# Nanobody variants against a sugar ABC transporter ATPase

The target is a sugar ABC transporter ATPase from Paraburkholderia.

Target sequence: MIYASSARSASSIANCLEGRLPRVHTSRDGNTTELSVGSRPDESYFVTLTPNGHGSVIRVTHGASASNDPPEEELRYAVARCTT

Starting nanobody, numbered sequentially along its chain: EVQLVESGGGLVQAGGSLRLFCAASGFKGELIAWAWLRQAPGKRREWVADIIFKHVQLYADSVKDRFTISRDNAKNTVSLQMNSLKPEDTAIYFCARIELTGGSTQWTSFNGRTYWGQGTQVTVSS

Structure prediction before any mutation:
Amino acid sequence: MIYASSARSASSIANCLEGRLPRVHTSRDGNTTELSVGSRPDESYFVTLTPNGHGSVIRVTHGASASNDPPEEELRYAVARCTT
Amino acid sequence: EVQLVESGGGLVQAGGSLRLFCAASGFKGELIAWAWLRQAPGKRREWVADIIFKHVQLYADSVKDRFTISRDNAKNTVSLQMNSLKPEDTAIYFCARIELTGGSTQWTSFNGRTYWGQGTQVTVSS
Repeated sequence: MIYASSARSASSIANCLEGRLPRVHTSRDGNTTELSVGSRPDESYFVTLTPNGHGSVIRVTHGASASNDPPEEELRYAVARCTT
Repeated sequence: EVQLVESGGGLVQAGGSLRLFCAASGFKGELIAWAWLRQAPGKRREWVADIIFKHVQLYADSVKDRFTISRDNAKNTVSLQMNSLKPEDTAIYFCARIELTGGSTQWTSFNGRTYWGQGTQVTVSS
């Protein structure tokens, strides 16, 4: 699991991640934006974006499957690019 | 020739703090990231923290709010401040430096070369 914070809004981060990661599906539930990475039912990651002041907190969890697509290092770099 | 040298490990009681350092010499490539990973006895090496693209700090959830990764560009070092240490933090801690090997912009592949230090032991007693 991964934690990050950013001055960017959740929508800005989500749009950036959708463009950089494969097979992303985005949903909203109240103040929380969740992205799944990978095809159902074998999503590799779930990304949760929660507002924090004028920015966002980013948390990533592994999906239930053994799949790591993209590899976790590449996921971290995508998150880094989209939270700058 | 390139070298990464870790220091700052040791024995500490639970609730204590340690600061790890990693100094790089001889590197000529473009820095992408610094990382700390750790390996507990009988376990696989696990990622702890990254500092990516100069400023972006990412943490494993297990160390969030307790550990802080920092870099000193002038000294070509990275450090890991570890607070509120727990026995489960006991491990060999490895520094990694990731340099760009080519000009890829694809998010689906990592285009960097990773260099590893030899590790420094951290032992947290209860």

Every structure and binding outcome here comes from computation, and none has been measured in an experiment.

## 1. F53S

How does predicted affinity change with F53S, which replaces a CDR2 ring resting on target Ala80 and Arg81?

Predicted affinity falls, and the starting sequence remains the working design. The variant cannot be placed reliably on the target. Serine is small and polar, so it probably removes nonpolar contact that the starting interface depends on.

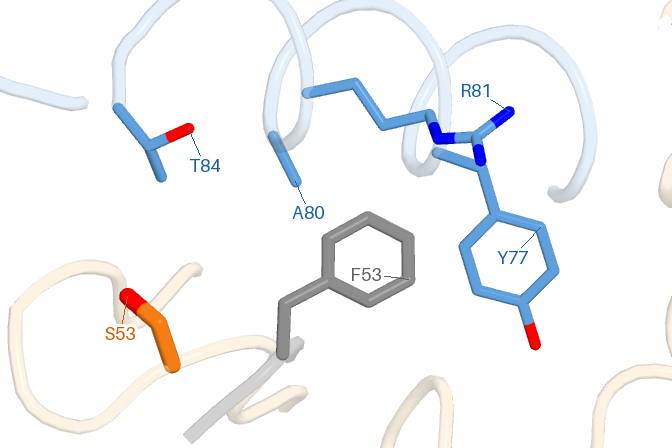
F53S, with the old side chain in gray, the new one in orange, and target Tyr77, Ala80, Arg81 and Thr84 in blue. Throughout, dashed lines are the polar contacts of just the one model drawn; some don't hold up in repeat predictions, and the text doesn't count them.

## 2. D50S

Binder Asp50, in CDR2, forms a salt bridge with target Arg76. Does D50S cost anything in binding?

Yes, predicted binding weakens, and the edit is dropped. No dependable binding geometry emerges. A neutral, shorter serine cannot balance the arginine's positive charge, which suggests that the salt bridge helps anchor the binder.

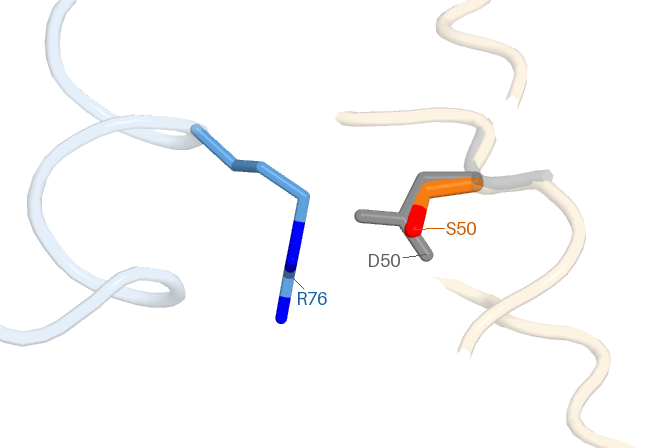
D50S beside target Arg76.

## 3. I52F and G112V

Binder Ile52 in CDR2 lies against target Tyr77 and Ala80, while Gly112 in CDR3 has no lasting contact. Would I52F with G112V count as affinity maturation?

Yes, predicted affinity rises greatly, and this becomes the working design. Phe52 keeps both partners, and Val112 joins it on target Tyr77. Target Arg81 gains contact with binder Trp107 and a backbone hydrogen bond from binder Thr105, while binder Phe53 leaves Ala80 and Arg81. More nonpolar surface around the tyrosine may help seat CDR3, though neither edit can take the credit alone.

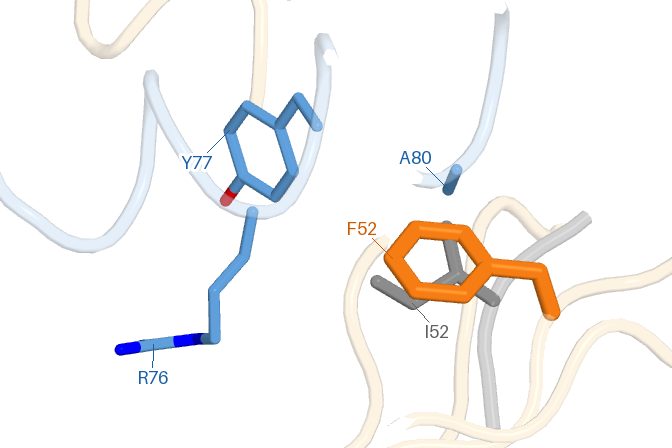
I52F with target Arg76, Tyr77 and Ala80.

## 4. K54S and I98F

Binder Lys54 in CDR2 leans on target Thr84, and Ile98 in CDR3 grazes target Tyr77. Does the variant with K54S and I98F enhance binding?

No, it sharply reduces predicted binding and is set aside. Ser54 hardly reaches Thr84, and Phe98 meets target Glu73. Some contacts form elsewhere, but binder Trp107 loses target Arg81 and binder Val112 loses Tyr77. The bulky new ring may displace CDR3, although the shorter side chain at 54 could also contribute.

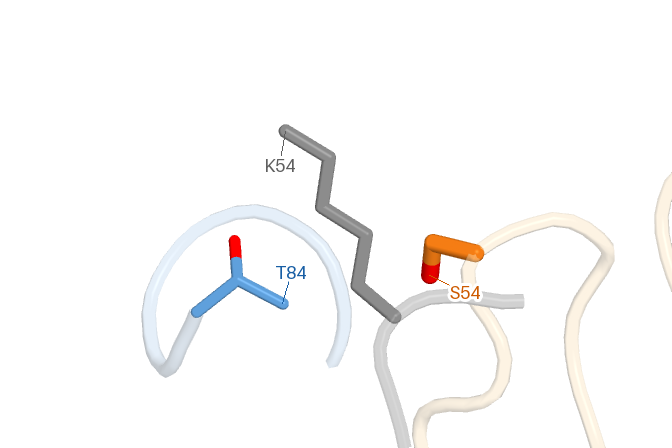
K54S next to target Thr84.

## 5. W107Y and V112I

In CDR3, Trp107 covers target Tyr77 and Arg81, and Val112 also contacts Tyr77. Were the binder to carry W107Y and V112I, how would it fare?

It is predicted to fare far worse than the working design, which stands. Both new residues keep the same partners, but the backbone hydrogen bond from binder Thr105 to Arg81 disappears. The loop's fit seems to depend on exact shape, so even a chemically conservative pair of edits can disturb it.

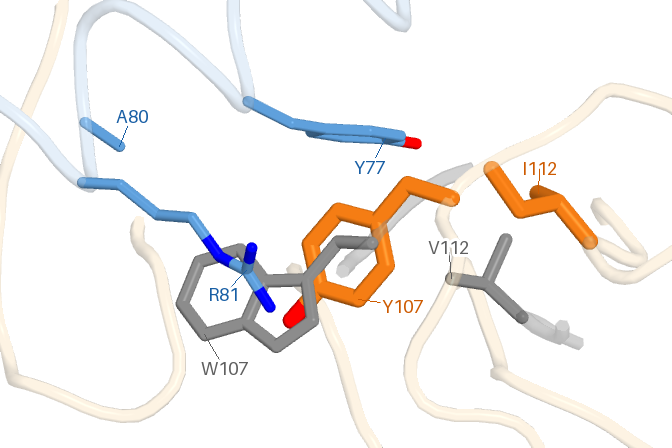
W107Y and V112I with target Tyr77, Ala80 and Arg81.

## 6. K54T

What happens to predicted affinity with K54T, which replaces the CDR2 lysine lying against target Thr84?

Predicted affinity rises, and the edit joins the working design. Thr54 keeps the contact with Thr84 and adds a hydrogen bond to it. Threonine probably suits this spot because one compact side chain offers both a hydroxyl for bonding and a methyl group for packing.

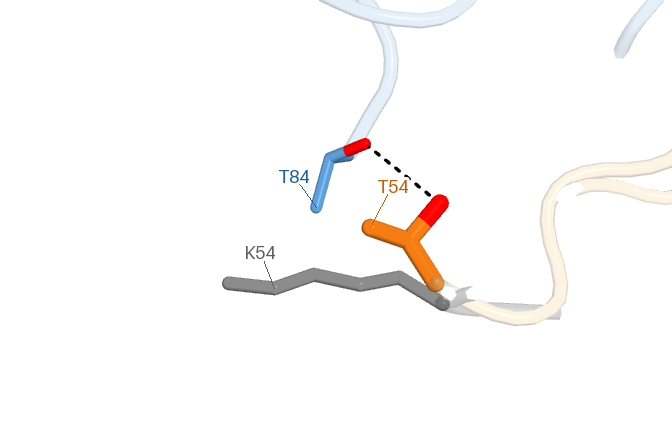
K54T beside target Thr84.

## 7. W107T and S109H

Binder Trp107 rests on target Tyr77 and Arg81, while Ser109, also in CDR3, makes backbone and side-chain hydrogen bonds to target Glu74. Is there a cost to W107T with S109H?

Yes, the predicted loss of binding is large, and neither edit is kept. Thr107 only brushes target Arg20 and Arg81, and His109 finds no stable partner. Two CDR3 footholds weaken together, so their shares of the loss cannot be separated.

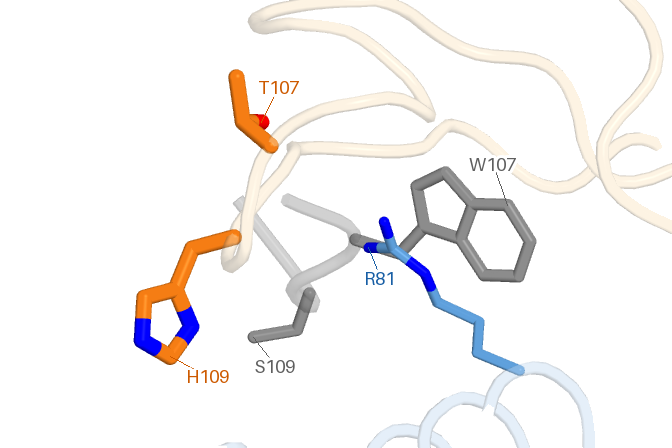
W107T and S109H near target Arg81, with the old binder overlaid on the new pose.

## 8. F52R and L58Y

In CDR2, Phe52 contacts target Tyr77 and Ala80, and Leu58 contacts target Ile2 and Arg76. Would F52R with L58Y mature affinity?

No, the pair severely erodes predicted affinity and is discarded. The binder's placement becomes uncertain. Arginine brings a positive charge to a nonpolar patch flanked by target arginines, and tyrosine may crowd the leucine's space. Either could be responsible.

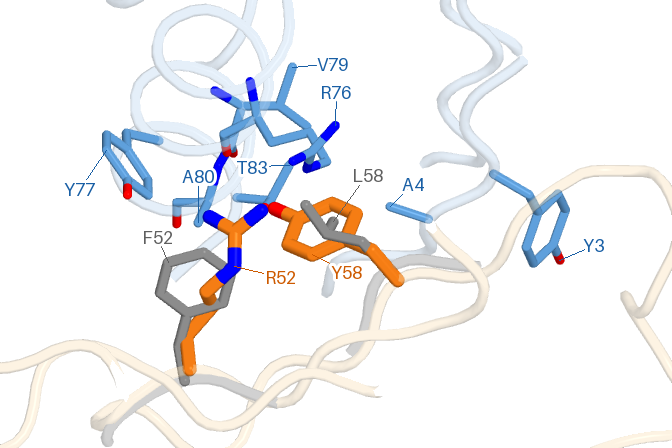
F52R and L58Y overlaid on the earlier pose, with target residues including Tyr3, Arg76, Tyr77 and Ala80.

## 9. I98V and Q106E

Two CDR3 residues make only glancing contact, Ile98 with target Tyr77 and Gln106 with target Arg81. Do I98V and Q106E enhance binding?

No, predicted binding is essentially unaltered, and the working design stays. Val98 still skims Tyr77, while Glu106 forms a salt bridge with target Arg20. A charge pair at the rim may gain little over contact with water, or the two edits may offset each other.

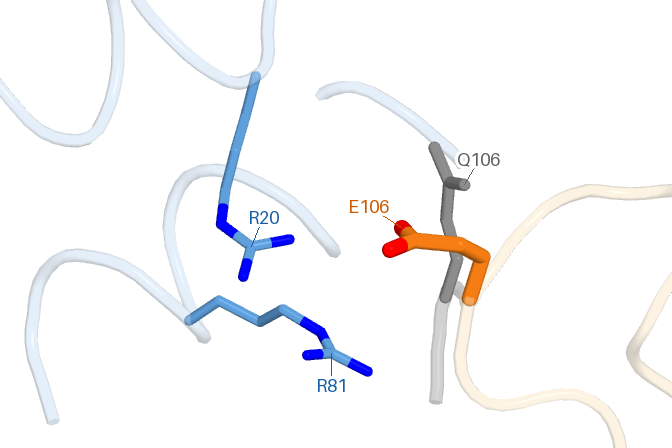
Q106E with target Arg20 and Arg81.

## 10. F52L

The ring of binder Phe52 sits against target Tyr77 and Ala80. How would a binder carrying F52L compare with the working design?

It is expected to bind far more weakly, so Phe52 stays. The variant has no trustworthy docked arrangement. Since leucine is also hydrophobic, this single edit suggests that the size and flat face of the ring matter here.

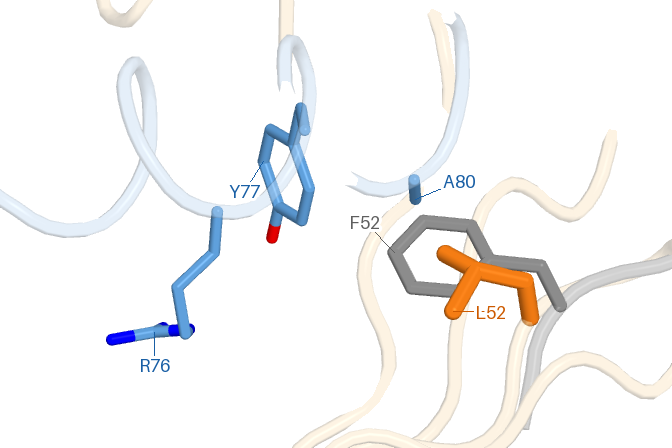
F52L with target Arg76, Tyr77 and Ala80.

## 11. L58F and S109H

Binder Leu58 touches target Ile2 and Arg76, and binder Ser109 hydrogen-bonds to target Glu74. How does predicted affinity respond to L58F with S109H?

Predicted affinity falls, and the pair is left behind. Phe58 keeps both partners and adds target Val79, but His109 has no regular contact. The binder shifts, gaining contacts on target Arg76 and Tyr77, while its Trp47 leaves Ile2 and its Thr54 and Val56 stop packing against target Thr84. The new packing apparently fails to repay these losses and the missing bonds to Glu74.

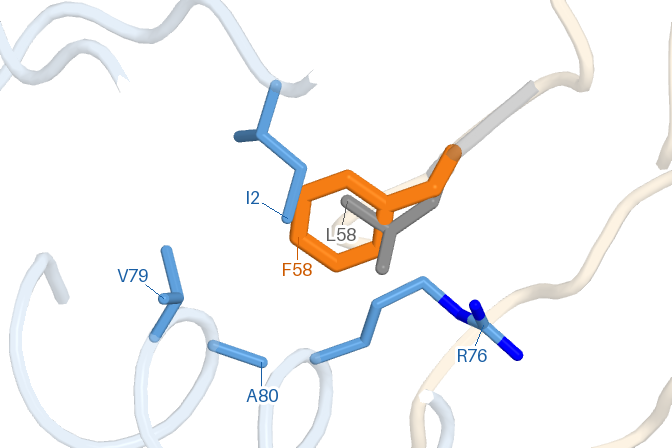
L58F with target Ile2, Arg76, Val79 and Ala80, with the old binder overlaid on the new pose.

## 12. F52M and T54N

Binder Phe52 lies on target Tyr77 and Ala80, and binder Thr54 touches and hydrogen-bonds to target Thr84. Do F52M and T54N cost any binding?

Yes, predicted binding drops steeply, and both edits are rejected. No reliable pose is found. Flexible methionine lacks the ring, and asparagine lacks threonine's methyl group. Given F52L, losing the ring could be enough, but this pair does not isolate it.

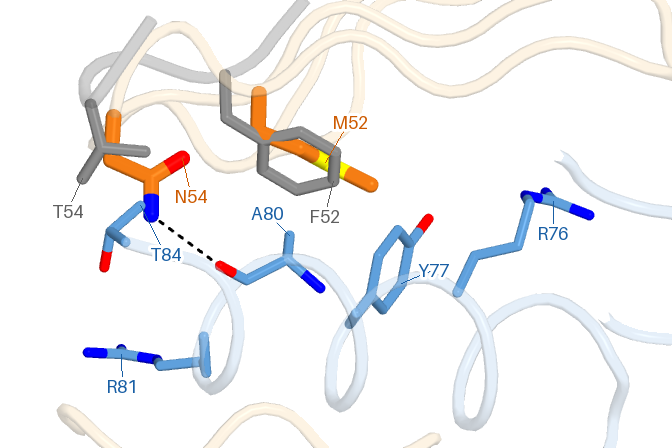
F52M and T54N with target Arg76, Tyr77, Ala80, Arg81 and Thr84.

## 13. Q57I and S109I

Gln57 in CDR2 brushes target Tyr3 and Ala4, and Ser109 in CDR3 hydrogen-bonds to target Glu74. Would Q57I with S109I be an affinity-maturing change?

Yes, predicted affinity improves, and both edits enter the working design. Ile57 remains a marginal contact. Ile109 gives up the side-chain hydrogen bond, keeps the backbone one, and settles against target Glu73 and Glu74. Glutamates have nonpolar stems that an isoleucine can cover, which may explain the gain, though a contribution from Q57I cannot be excluded.

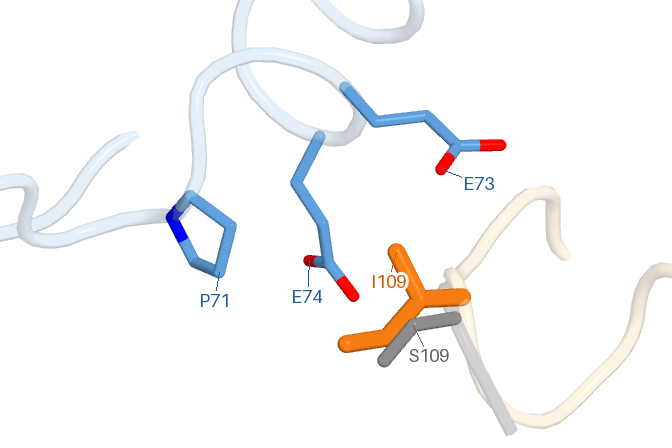
S109I with target Pro71, Glu73 and Glu74.

## 14. T108S

Thr108 in CDR3 only just reaches target Glu74 and Tyr77. Does the T108S variant enhance binding?

No, computed binding is about the same, and the edit is not carried forward. Ser108 makes a hydrogen bond to Glu74, but this may simply replace bonds that both groups would otherwise make with water.

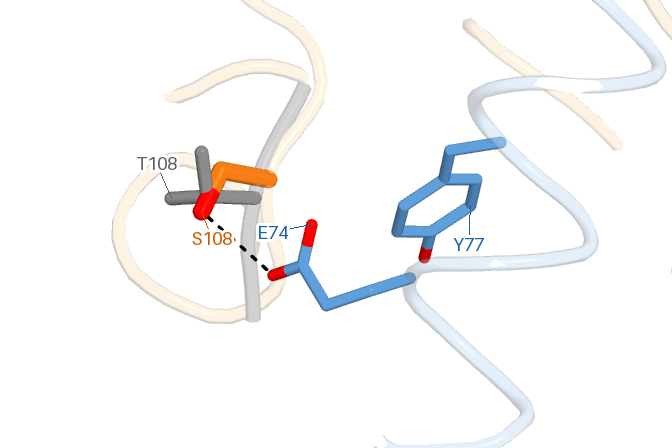
T108S near target Glu74 and Tyr77.

## 15. H55G

His55 in CDR2 has no consistent contact with the target. Were the binder to carry H55G, how would it fare?

It is predicted to be on par with the working design, which keeps His55. Gly55 does not engage the target either, so this side chain probably contributes little to the interface.

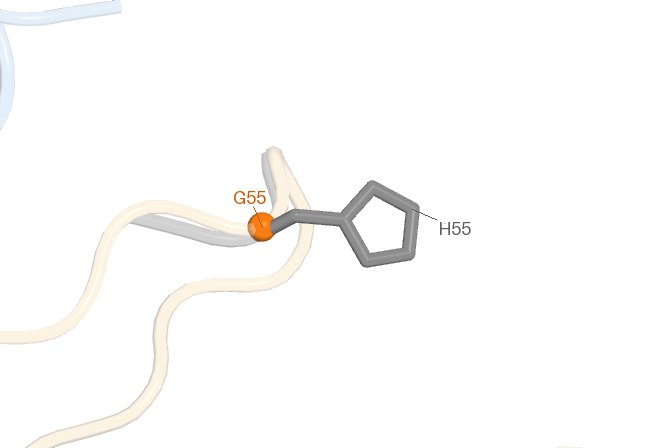
H55G, with no target residue close enough to be drawn.

## 16. W107D and I109K

Binder Trp107 covers target Tyr77 and Arg81, while binder Ile109 rests on target Glu73 and Glu74 and makes a backbone hydrogen bond to the latter. What do W107D and I109K do to predicted affinity?

Predicted affinity falls a long way, and the working design is unchanged. Asp107 merely grazes target Arg20, and Lys109 trades the isoleucine's contacts for a salt bridge with Glu74. CDR2 gains a hydrogen bond to target Thr84 and contact with target Ile2. Even with these additions, complementary charges seem a poor substitute for the lost CDR3 packing.

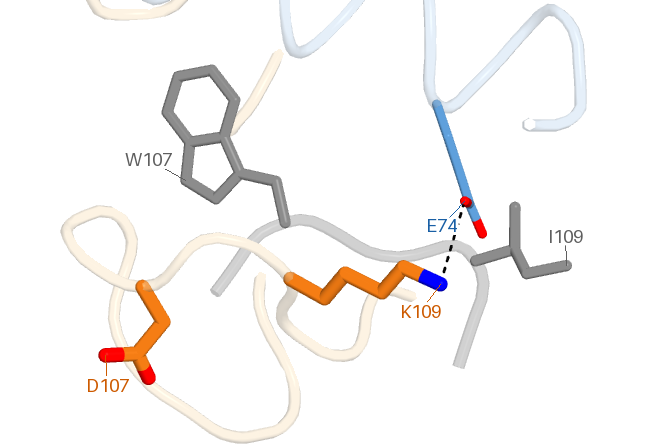
I109K and W107D with target Glu74, with the old binder overlaid on the new pose.

## 17. T108I and I109V

Binder Thr108 skims target Glu74 and Tyr77, and its neighbour Ile109 lies against target Glu73 and Glu74. Does T108I with I109V carry a cost?

Yes, modelled binding is weaker, and the pair is dropped. Ile108 stays peripheral, and binder Trp107 gains contact with target Ala80. Val109 touches both glutamates but lacks the isoleucine's backbone hydrogen bond to Glu74. That loss is a plausible cause, and either edit could have nudged the loop.

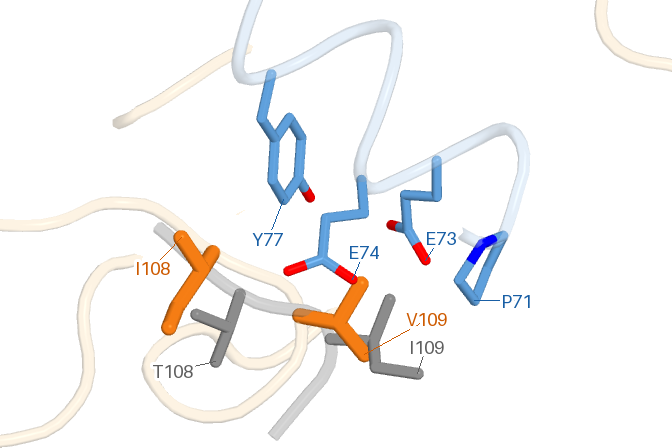
I109V and T108I with target Pro71, Glu73, Glu74 and Tyr77.

## 18. T54Q and W107I

Binder Thr54 now rests on target Thr84 without a steady hydrogen bond, and binder Trp107 spans target Tyr77 and Arg81. Would T54Q with W107I mature affinity?

No, the pair erodes predicted affinity and is not adopted. Gln54 has no lasting contact, and Ile107 keeps Tyr77 but loses Arg81. Isoleucine is probably too small to span both, and the longer glutamine may fit poorly beside Thr84.

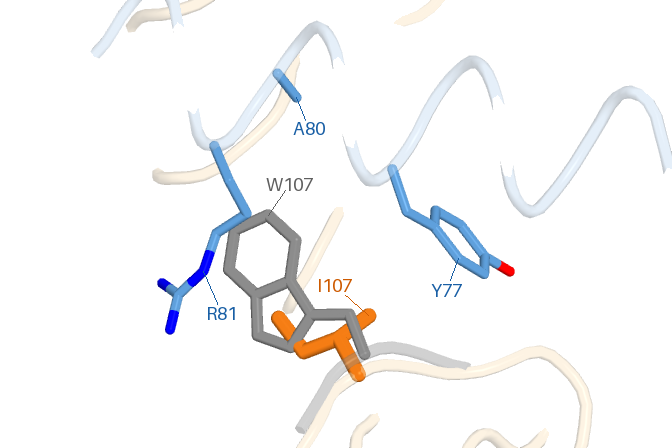
W107I with target Tyr77, Ala80 and Arg81.

## 19. L58W and Y59M

In CDR2, Leu58 leans on target Arg76, and the backbone of Tyr59 hydrogen-bonds to that of target Tyr3. Does the variant with L58W and Y59M enhance binding?

No, it greatly reduces predicted binding, and the working design stands. The variant cannot be docked with any certainty. Methionine can make the same backbone bond in principle, so the bulky tryptophan may be prying the strands apart, though losing the tyrosine ring could also matter.

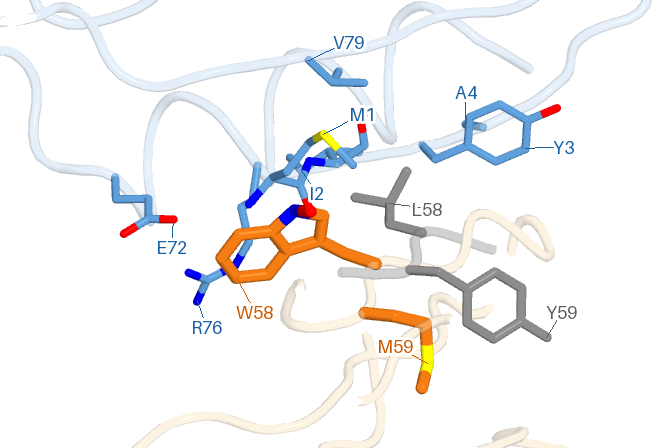
L58W and Y59M with target residues including Ile2, Tyr3, Arg76 and Val79.

## The overall best design

The best design comes from variant 13 and carries I52F, K54T, Q57I, S109I and G112V. It is predicted to bind far better than the start, and its interface is modelled with confidence.

Final sequence: EVQLVESGGGLVQAGGSLRLFCAASGFKGELIAWAWLRQAPGKRREWVADIFFTHVILYADSVKDRFTISRDNAKNTVSLQMNSLKPEDTAIYFCARIELTGGSTQWTIFNVRTYWGQGTQVTVSS

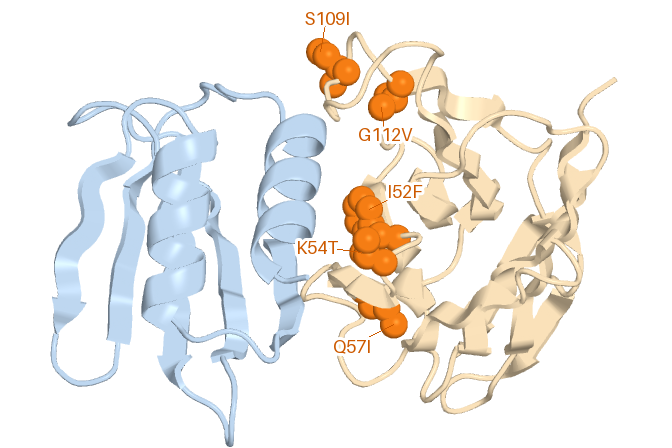
The final complex, with the target in pale blue, the binder in pale orange and side chains that differ from the start as orange spheres.

## What does this target want from a binder?

The predictions favor closely fitted nonpolar side chains along the target helix from Glu73 to Arg81. Binder Phe52, Trp107 and Val112 gather around target Tyr77, with the two aromatic residues extending to Ala80 and Arg81, and binder Ile109 covers Glu73 and Glu74 while keeping a backbone hydrogen bond. The evidence for Phe52 is the most direct, since positions 107, 109 and 112 change only in paired edits.

Around this core, they favor an aspartate at binder position 50 for target Arg76, and a compact threonine at 54 that joins binder Val56 on target Thr84. Binder Trp47 and Leu58 also lie against Arg76. On the target's strands, binder Tyr59 pairs its backbone with Tyr3, and binder Asp61 forms a salt bridge with Arg59.

The predictions disfavor removing the ring at 52 or the charge at 50. Every variant that replaces Trp107, puts an aromatic residue at 58, or puts histidine or lysine at 109 is also expected to bind more weakly. Variants that add polar contacts at 106 or 108 bring no predicted gain, so preserving the fit of the core appears to matter more than adding bonds at its edge.